The target is a restriction endonuclease type IV Mrr domain-containing protein from the TACK group.

Target sequence: MEKGKELEDFIEKIAEEHGWRVEKRRKYGDRILDLVISKGGTVFIVQSKNTDQAMPSDVSQTRKDFEEYVRWLLEEKLGLSVVPILVSRSFSDGAKGRARGYGVLLYTVDELESLLAERARAREDD

Starting minibinder sequence: MRRRILSEESLRAIARDARFFYEAAKRGERAGENLGVYRLLFKHLLRYVEDPDEVRRLIEEAA

All structures, and all judgments of whether a mutation strengthens, weakens or preserves binding, come from computation rather than measurement.

The first step is Y48F, in the binder's second helix, where the tyrosine grazes target L74 and L78. The mutation is predicted to be tolerated. F48 rests against L78, while binder L40 loses contact with target G103. The hydroxyl appears dispensable beside these leucines, but the parent sequence stays unchanged.

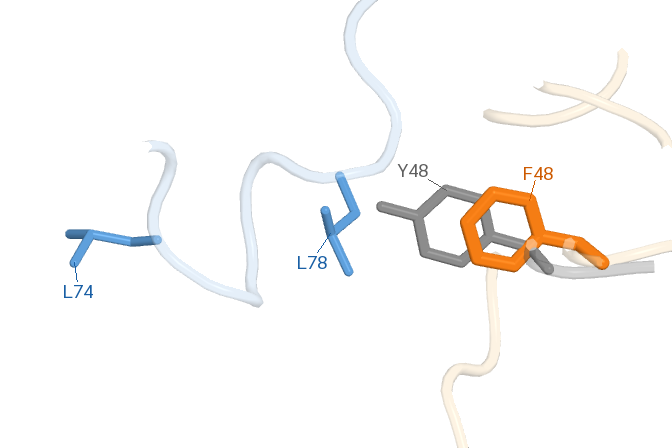
Y48F beside target L74 and L78, with the old side chain in gray, the new one in orange and target residues in blue. Only one of the repeated predictions is pictured each time, with dashes for its possible hydrogen bonds; the description keeps to bonds found in a majority of the models.

L40A shortens a second-helix leucine that lies against target F66, P84 and G103. The predicted effect is negative, and no reliable bound arrangement emerges. Alanine is probably too small to cover this nonpolar patch.

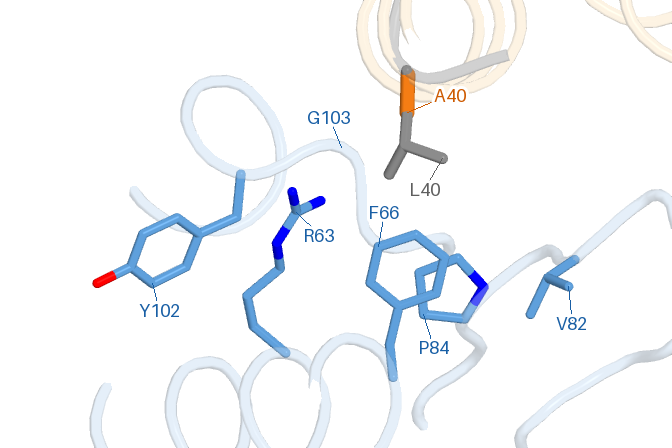
L40A with target F66, P84 and G103.

One turn along the helix, H44D replaces a histidine that hydrogen-bonds to the backbone of target L80. Predicted affinity is lower, and the binder's placement becomes uncertain. Aspartate is shorter and normally cannot donate a hydrogen bond, so it may be unable to preserve this link.

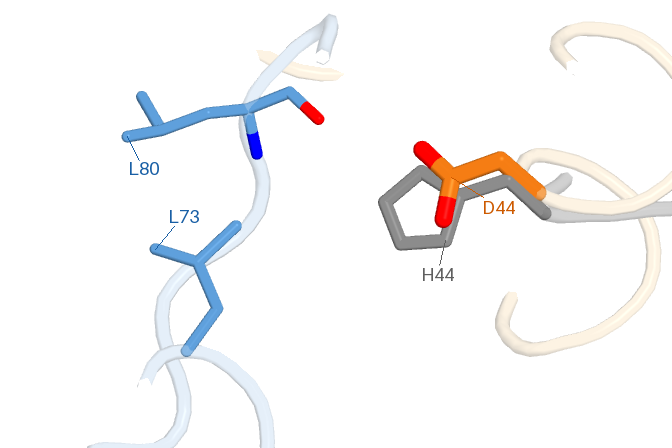
H44D near target L73 and L80.

L41N alters a second-helix leucine that sits on the target strand at S81 and V83. It is predicted to be severely damaging, leaving no dependable model of the complex. Asparagine may be too small to fill the space and too short to place its polar groups usefully.

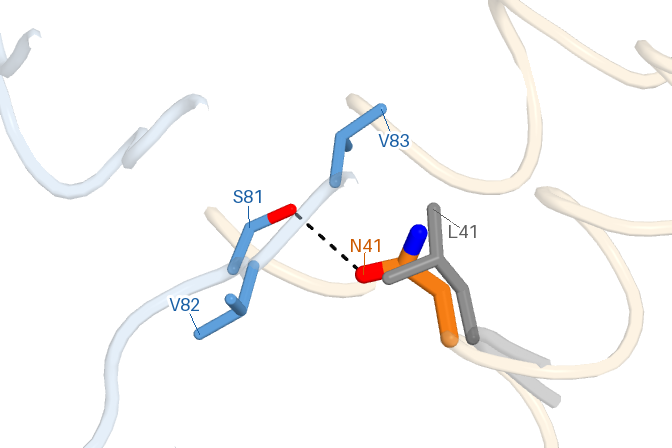
L41N opposite target S81, V82 and V83.

Earlier in the same helix, E33D shortens a glutamate that leans on target L106. This is predicted to diminish binding sharply, and the docking is left unresolved. Since the charge is preserved, lost reach is a likely cause.

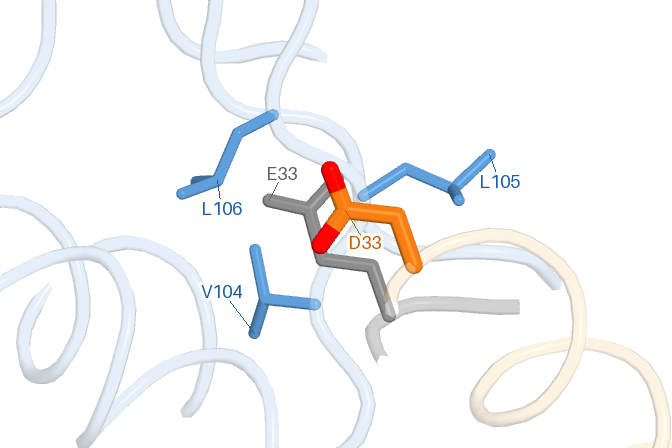
E33D beside target V104, L105 and L106.

In the binder's first helix, R16K exchanges an arginine that lies close to the like-charged target R123. The mutation is predicted to be harmful, with no well-defined binding mode. Lysine keeps the positive charge, and the parent's contacts do not explain the loss.

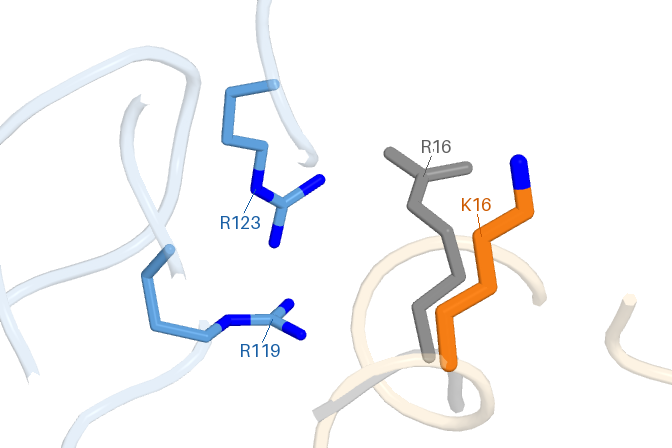
R16K near target R119 and R123.

E33F puts an aromatic ring in place of the glutamate that touches target L106. The predicted effect is strongly negative, and the variant cannot be placed with confidence. A rigid, bulky ring may fit poorly along this strand, where a slender polar chain can lie.

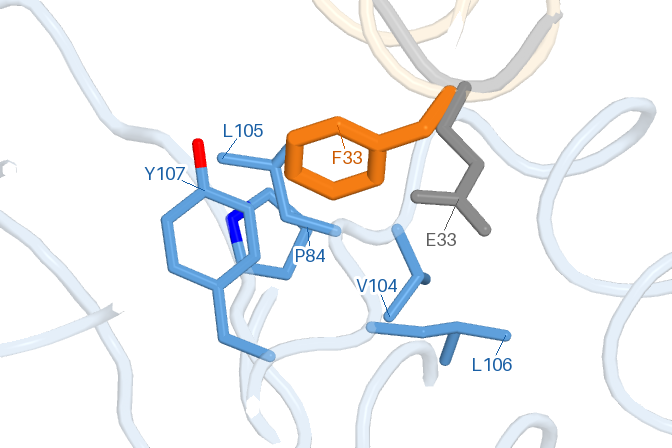
E33F, laid onto the earlier design's pose, with target P84 and V104 to Y107.

L41H introduces histidine for the leucine resting on target S81 and V83. It is predicted to boost binding and enters the parent sequence. H41 hydrogen-bonds to S81, and binder S10 gains a hydrogen bond to the backbone of target G79. The imidazole plausibly offers a polar partner for the serine with a reach and shape that asparagine lacks.

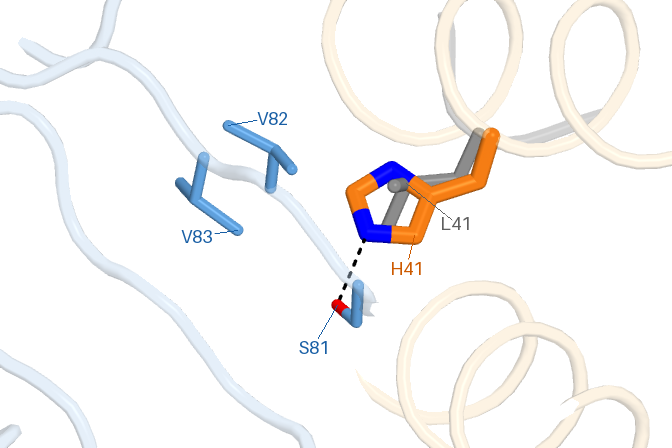
L41H opposite target S81, V82 and V83.

On the new parent, F21L changes a first-helix phenylalanine that covers target V83 and L105. Predicted affinity is much lower, and the modelled complex is unreliable. Hydrophobicity alone seems insufficient, perhaps because spanning both residues takes a broad ring.

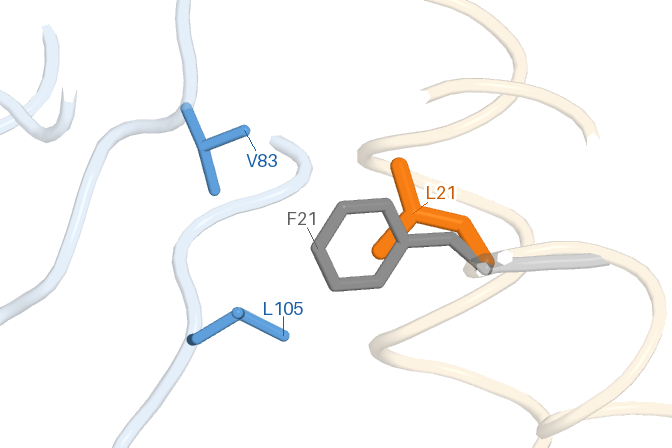
F21L, laid onto the earlier design's pose, with target V83 and L105.

F21Q gives the same position, over target V83 and L105, a polar amide. This is predicted to be very harmful and yields no convincing bound structure. Like leucine, glutamine lacks the ring, and it probably suits the nonpolar surface poorly as well.

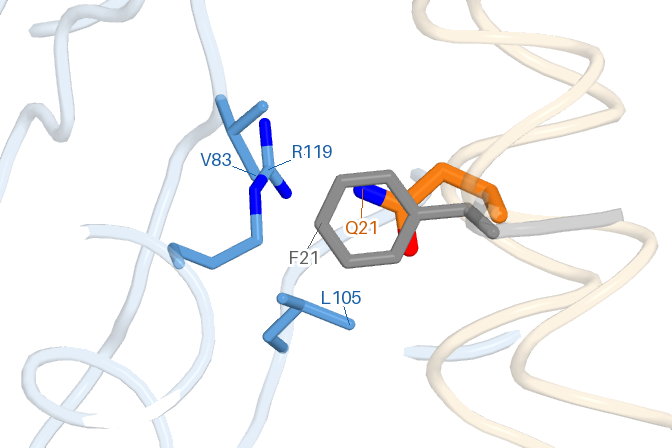
F21Q with target V83, L105 and R119.

A13Y enlarges a first-helix alanine that only brushes target G41, S81 and R123. Predicted affinity is essentially unchanged, and the mutation is not retained. Y13 lies across target G40 and G41, suggesting that there is room for a ring but little to gain from it.

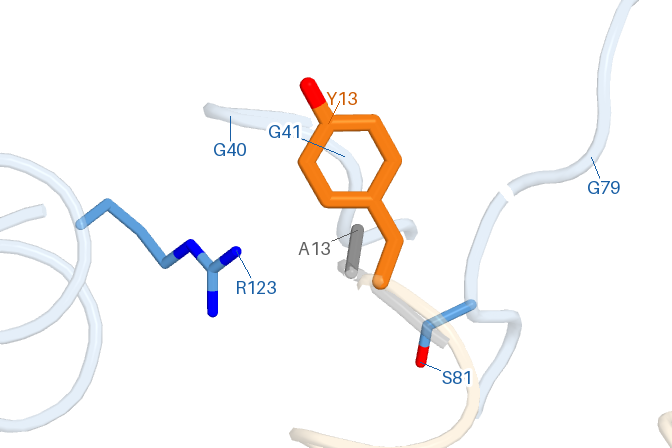
A13Y among target G40, G41, S81 and R123.

In the second helix, R39L replaces an arginine in marginal contact with target R100. The mutation is predicted to diminish binding greatly. L39 makes no persistent contact with the target. So faint an original contact does not account for the result, and the arginine may matter indirectly.

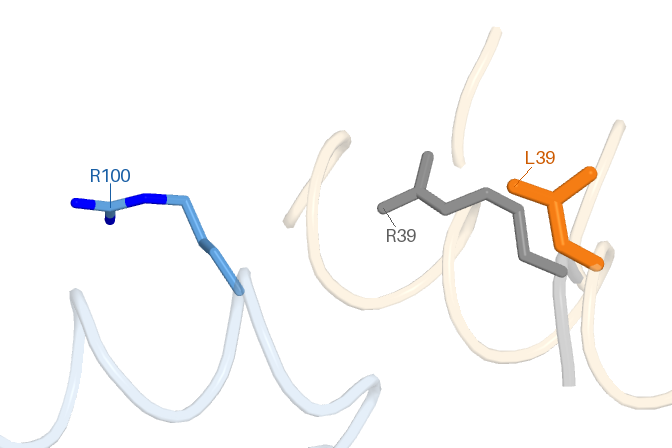
R39L near target R100.

D17L removes a first-helix carboxylate that hydrogen-bonds to target T42 and S81 and, in the current parent, forms salt bridges with target R119 and R123. The predicted effect is strongly negative, with the binder's position left in doubt. Leucine can make none of these bonds and probably leaves the target's polar groups unpartnered.

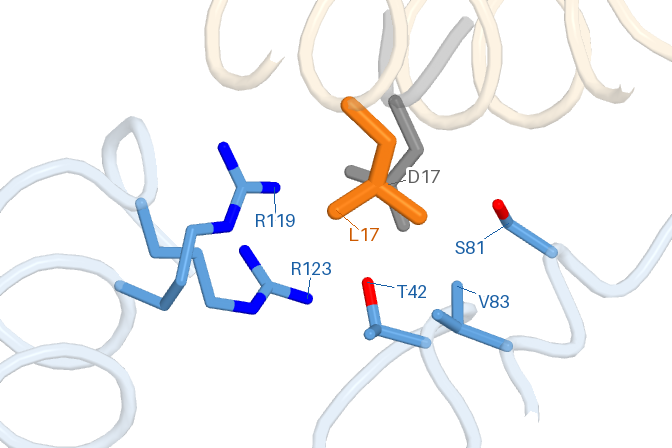
D17L among target T42, S81, R119 and R123.

A13F places another aromatic residue at the alanine that skims target G41, S81 and R123. It is predicted to be harmless but offers no clear gain, so the parent keeps alanine. F13 touches G41, while binder S10 loses its hydrogen bond to target G79. As with tyrosine, the ring seems to be accommodated without adding much.

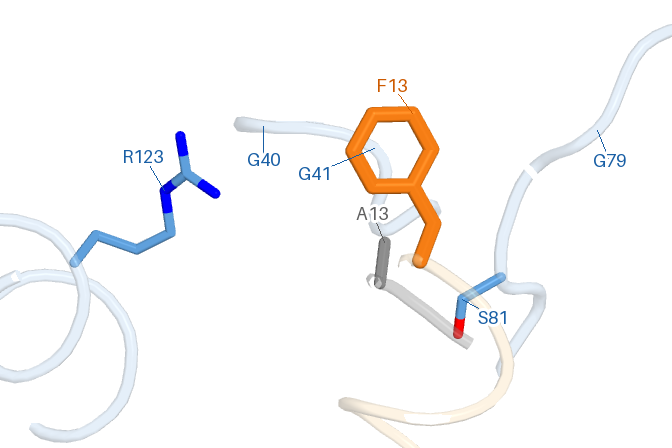
A13F among target G40, G41, S81 and R123.

H41F swaps the histidine that hydrogen-bonds to target S81 for a nonpolar ring. The change is predicted to be highly damaging, and no trustworthy complex results. Phenylalanine cannot make that bond, but neither could the original leucine, so its greater bulk probably contributes.

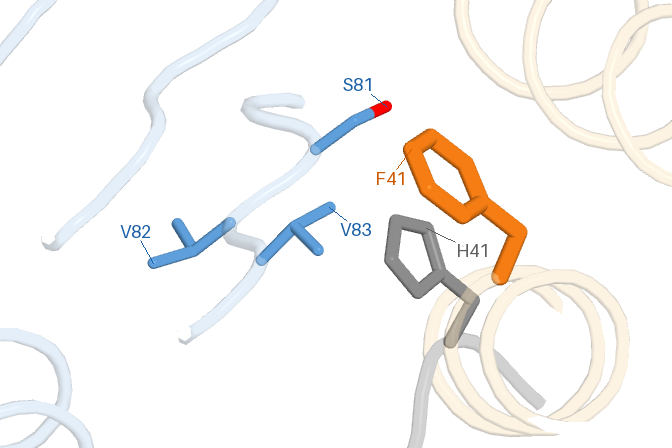
H41F opposite target S81, V82 and V83.

E33Q neutralizes the glutamate, which in the current parent lies against target A99, R100 and L105. The mutation is predicted to be advantageous and joins L41H in the parent sequence. Q33 contacts A99, L105 and L106 and hydrogen-bonds to the L106 backbone, although the bond from binder S10 to target G79 is lost. Glutamine keeps the length that aspartate gives up, avoids the bulk of phenylalanine and adds a hydrogen-bond donor, which together may explain the gain.

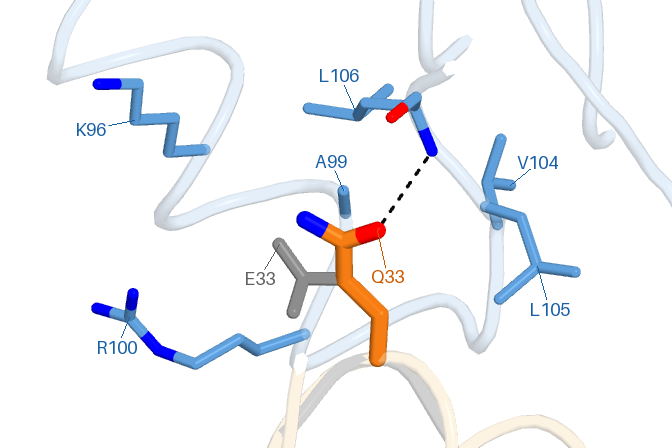
E33Q with target A99, R100, L105 and L106.

In the loop between the binder's helices, R30K replaces an arginine that hydrogen-bonds to the backbone of target L106, rests on Y107 and forms a salt bridge with E111. The predicted effect is neutral, and the parent keeps arginine. K30 reproduces all these interactions, and the bond from binder S10 to target G79 returns. Either long, positive side chain appears to serve.

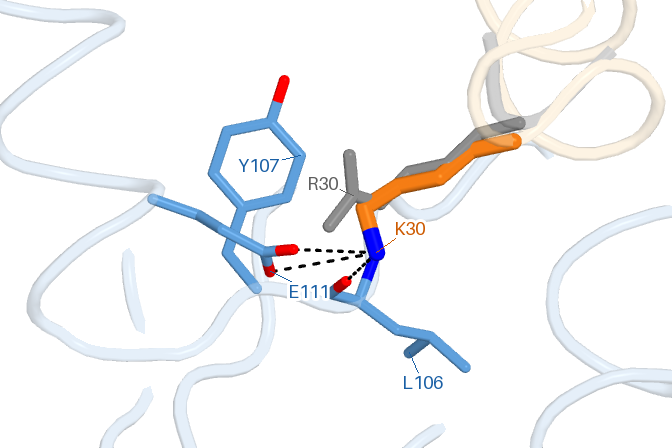
R30K with target L106, Y107 and E111.

The best design overall carries E33Q/L41H. Its predicted affinity is much higher than that of the starting design, and its interface is modelled with confidence.

Final sequence: MRRRILSEESLRAIARDARFFYEAAKRGERAGQNLGVYRLHFKHLLRYVEDPDEVRRLIEEAA

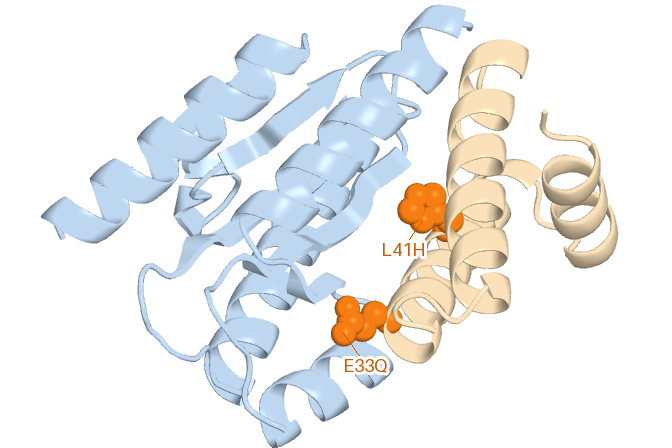
The final complex, with the target in pale blue, the binder in pale orange and the side chains at E33Q/L41H as orange spheres.

The predictions favor a binder that covers the target's nonpolar strand surface while pairing with the polar groups along its edges. The nonpolar cover comes from an aromatic ring at binder position 21, over target V83 and L105, and a leucine at 40, against target F66, P84 and G103. Binder I14, F20 and V37 extend this surface in the model, although they were not varied.

Among the polar positions, the predictions favor aspartate at binder 17 for target T42, S81 and R119, histidine at 41 for S81, and histidine at 44 for the L80 backbone. Glutamine is preferred at 33, where it reaches the target L106 backbone, and either arginine or lysine suits 30, opposite target E111. Arginines at 16 and 39 are best kept, though their contacts do not establish why.

Binder positions 13 and 48 accept the aromatic substitutions tried, without predicted benefit. The changes to avoid are loss of the ring at 21, truncation at 40, a hydrophobic residue at 17, an acid at 44, and side chains at 33 or 41 that are too short or too bulky. At those two positions, the predictions favor a hydrogen-bonding residue sized to reach its partner.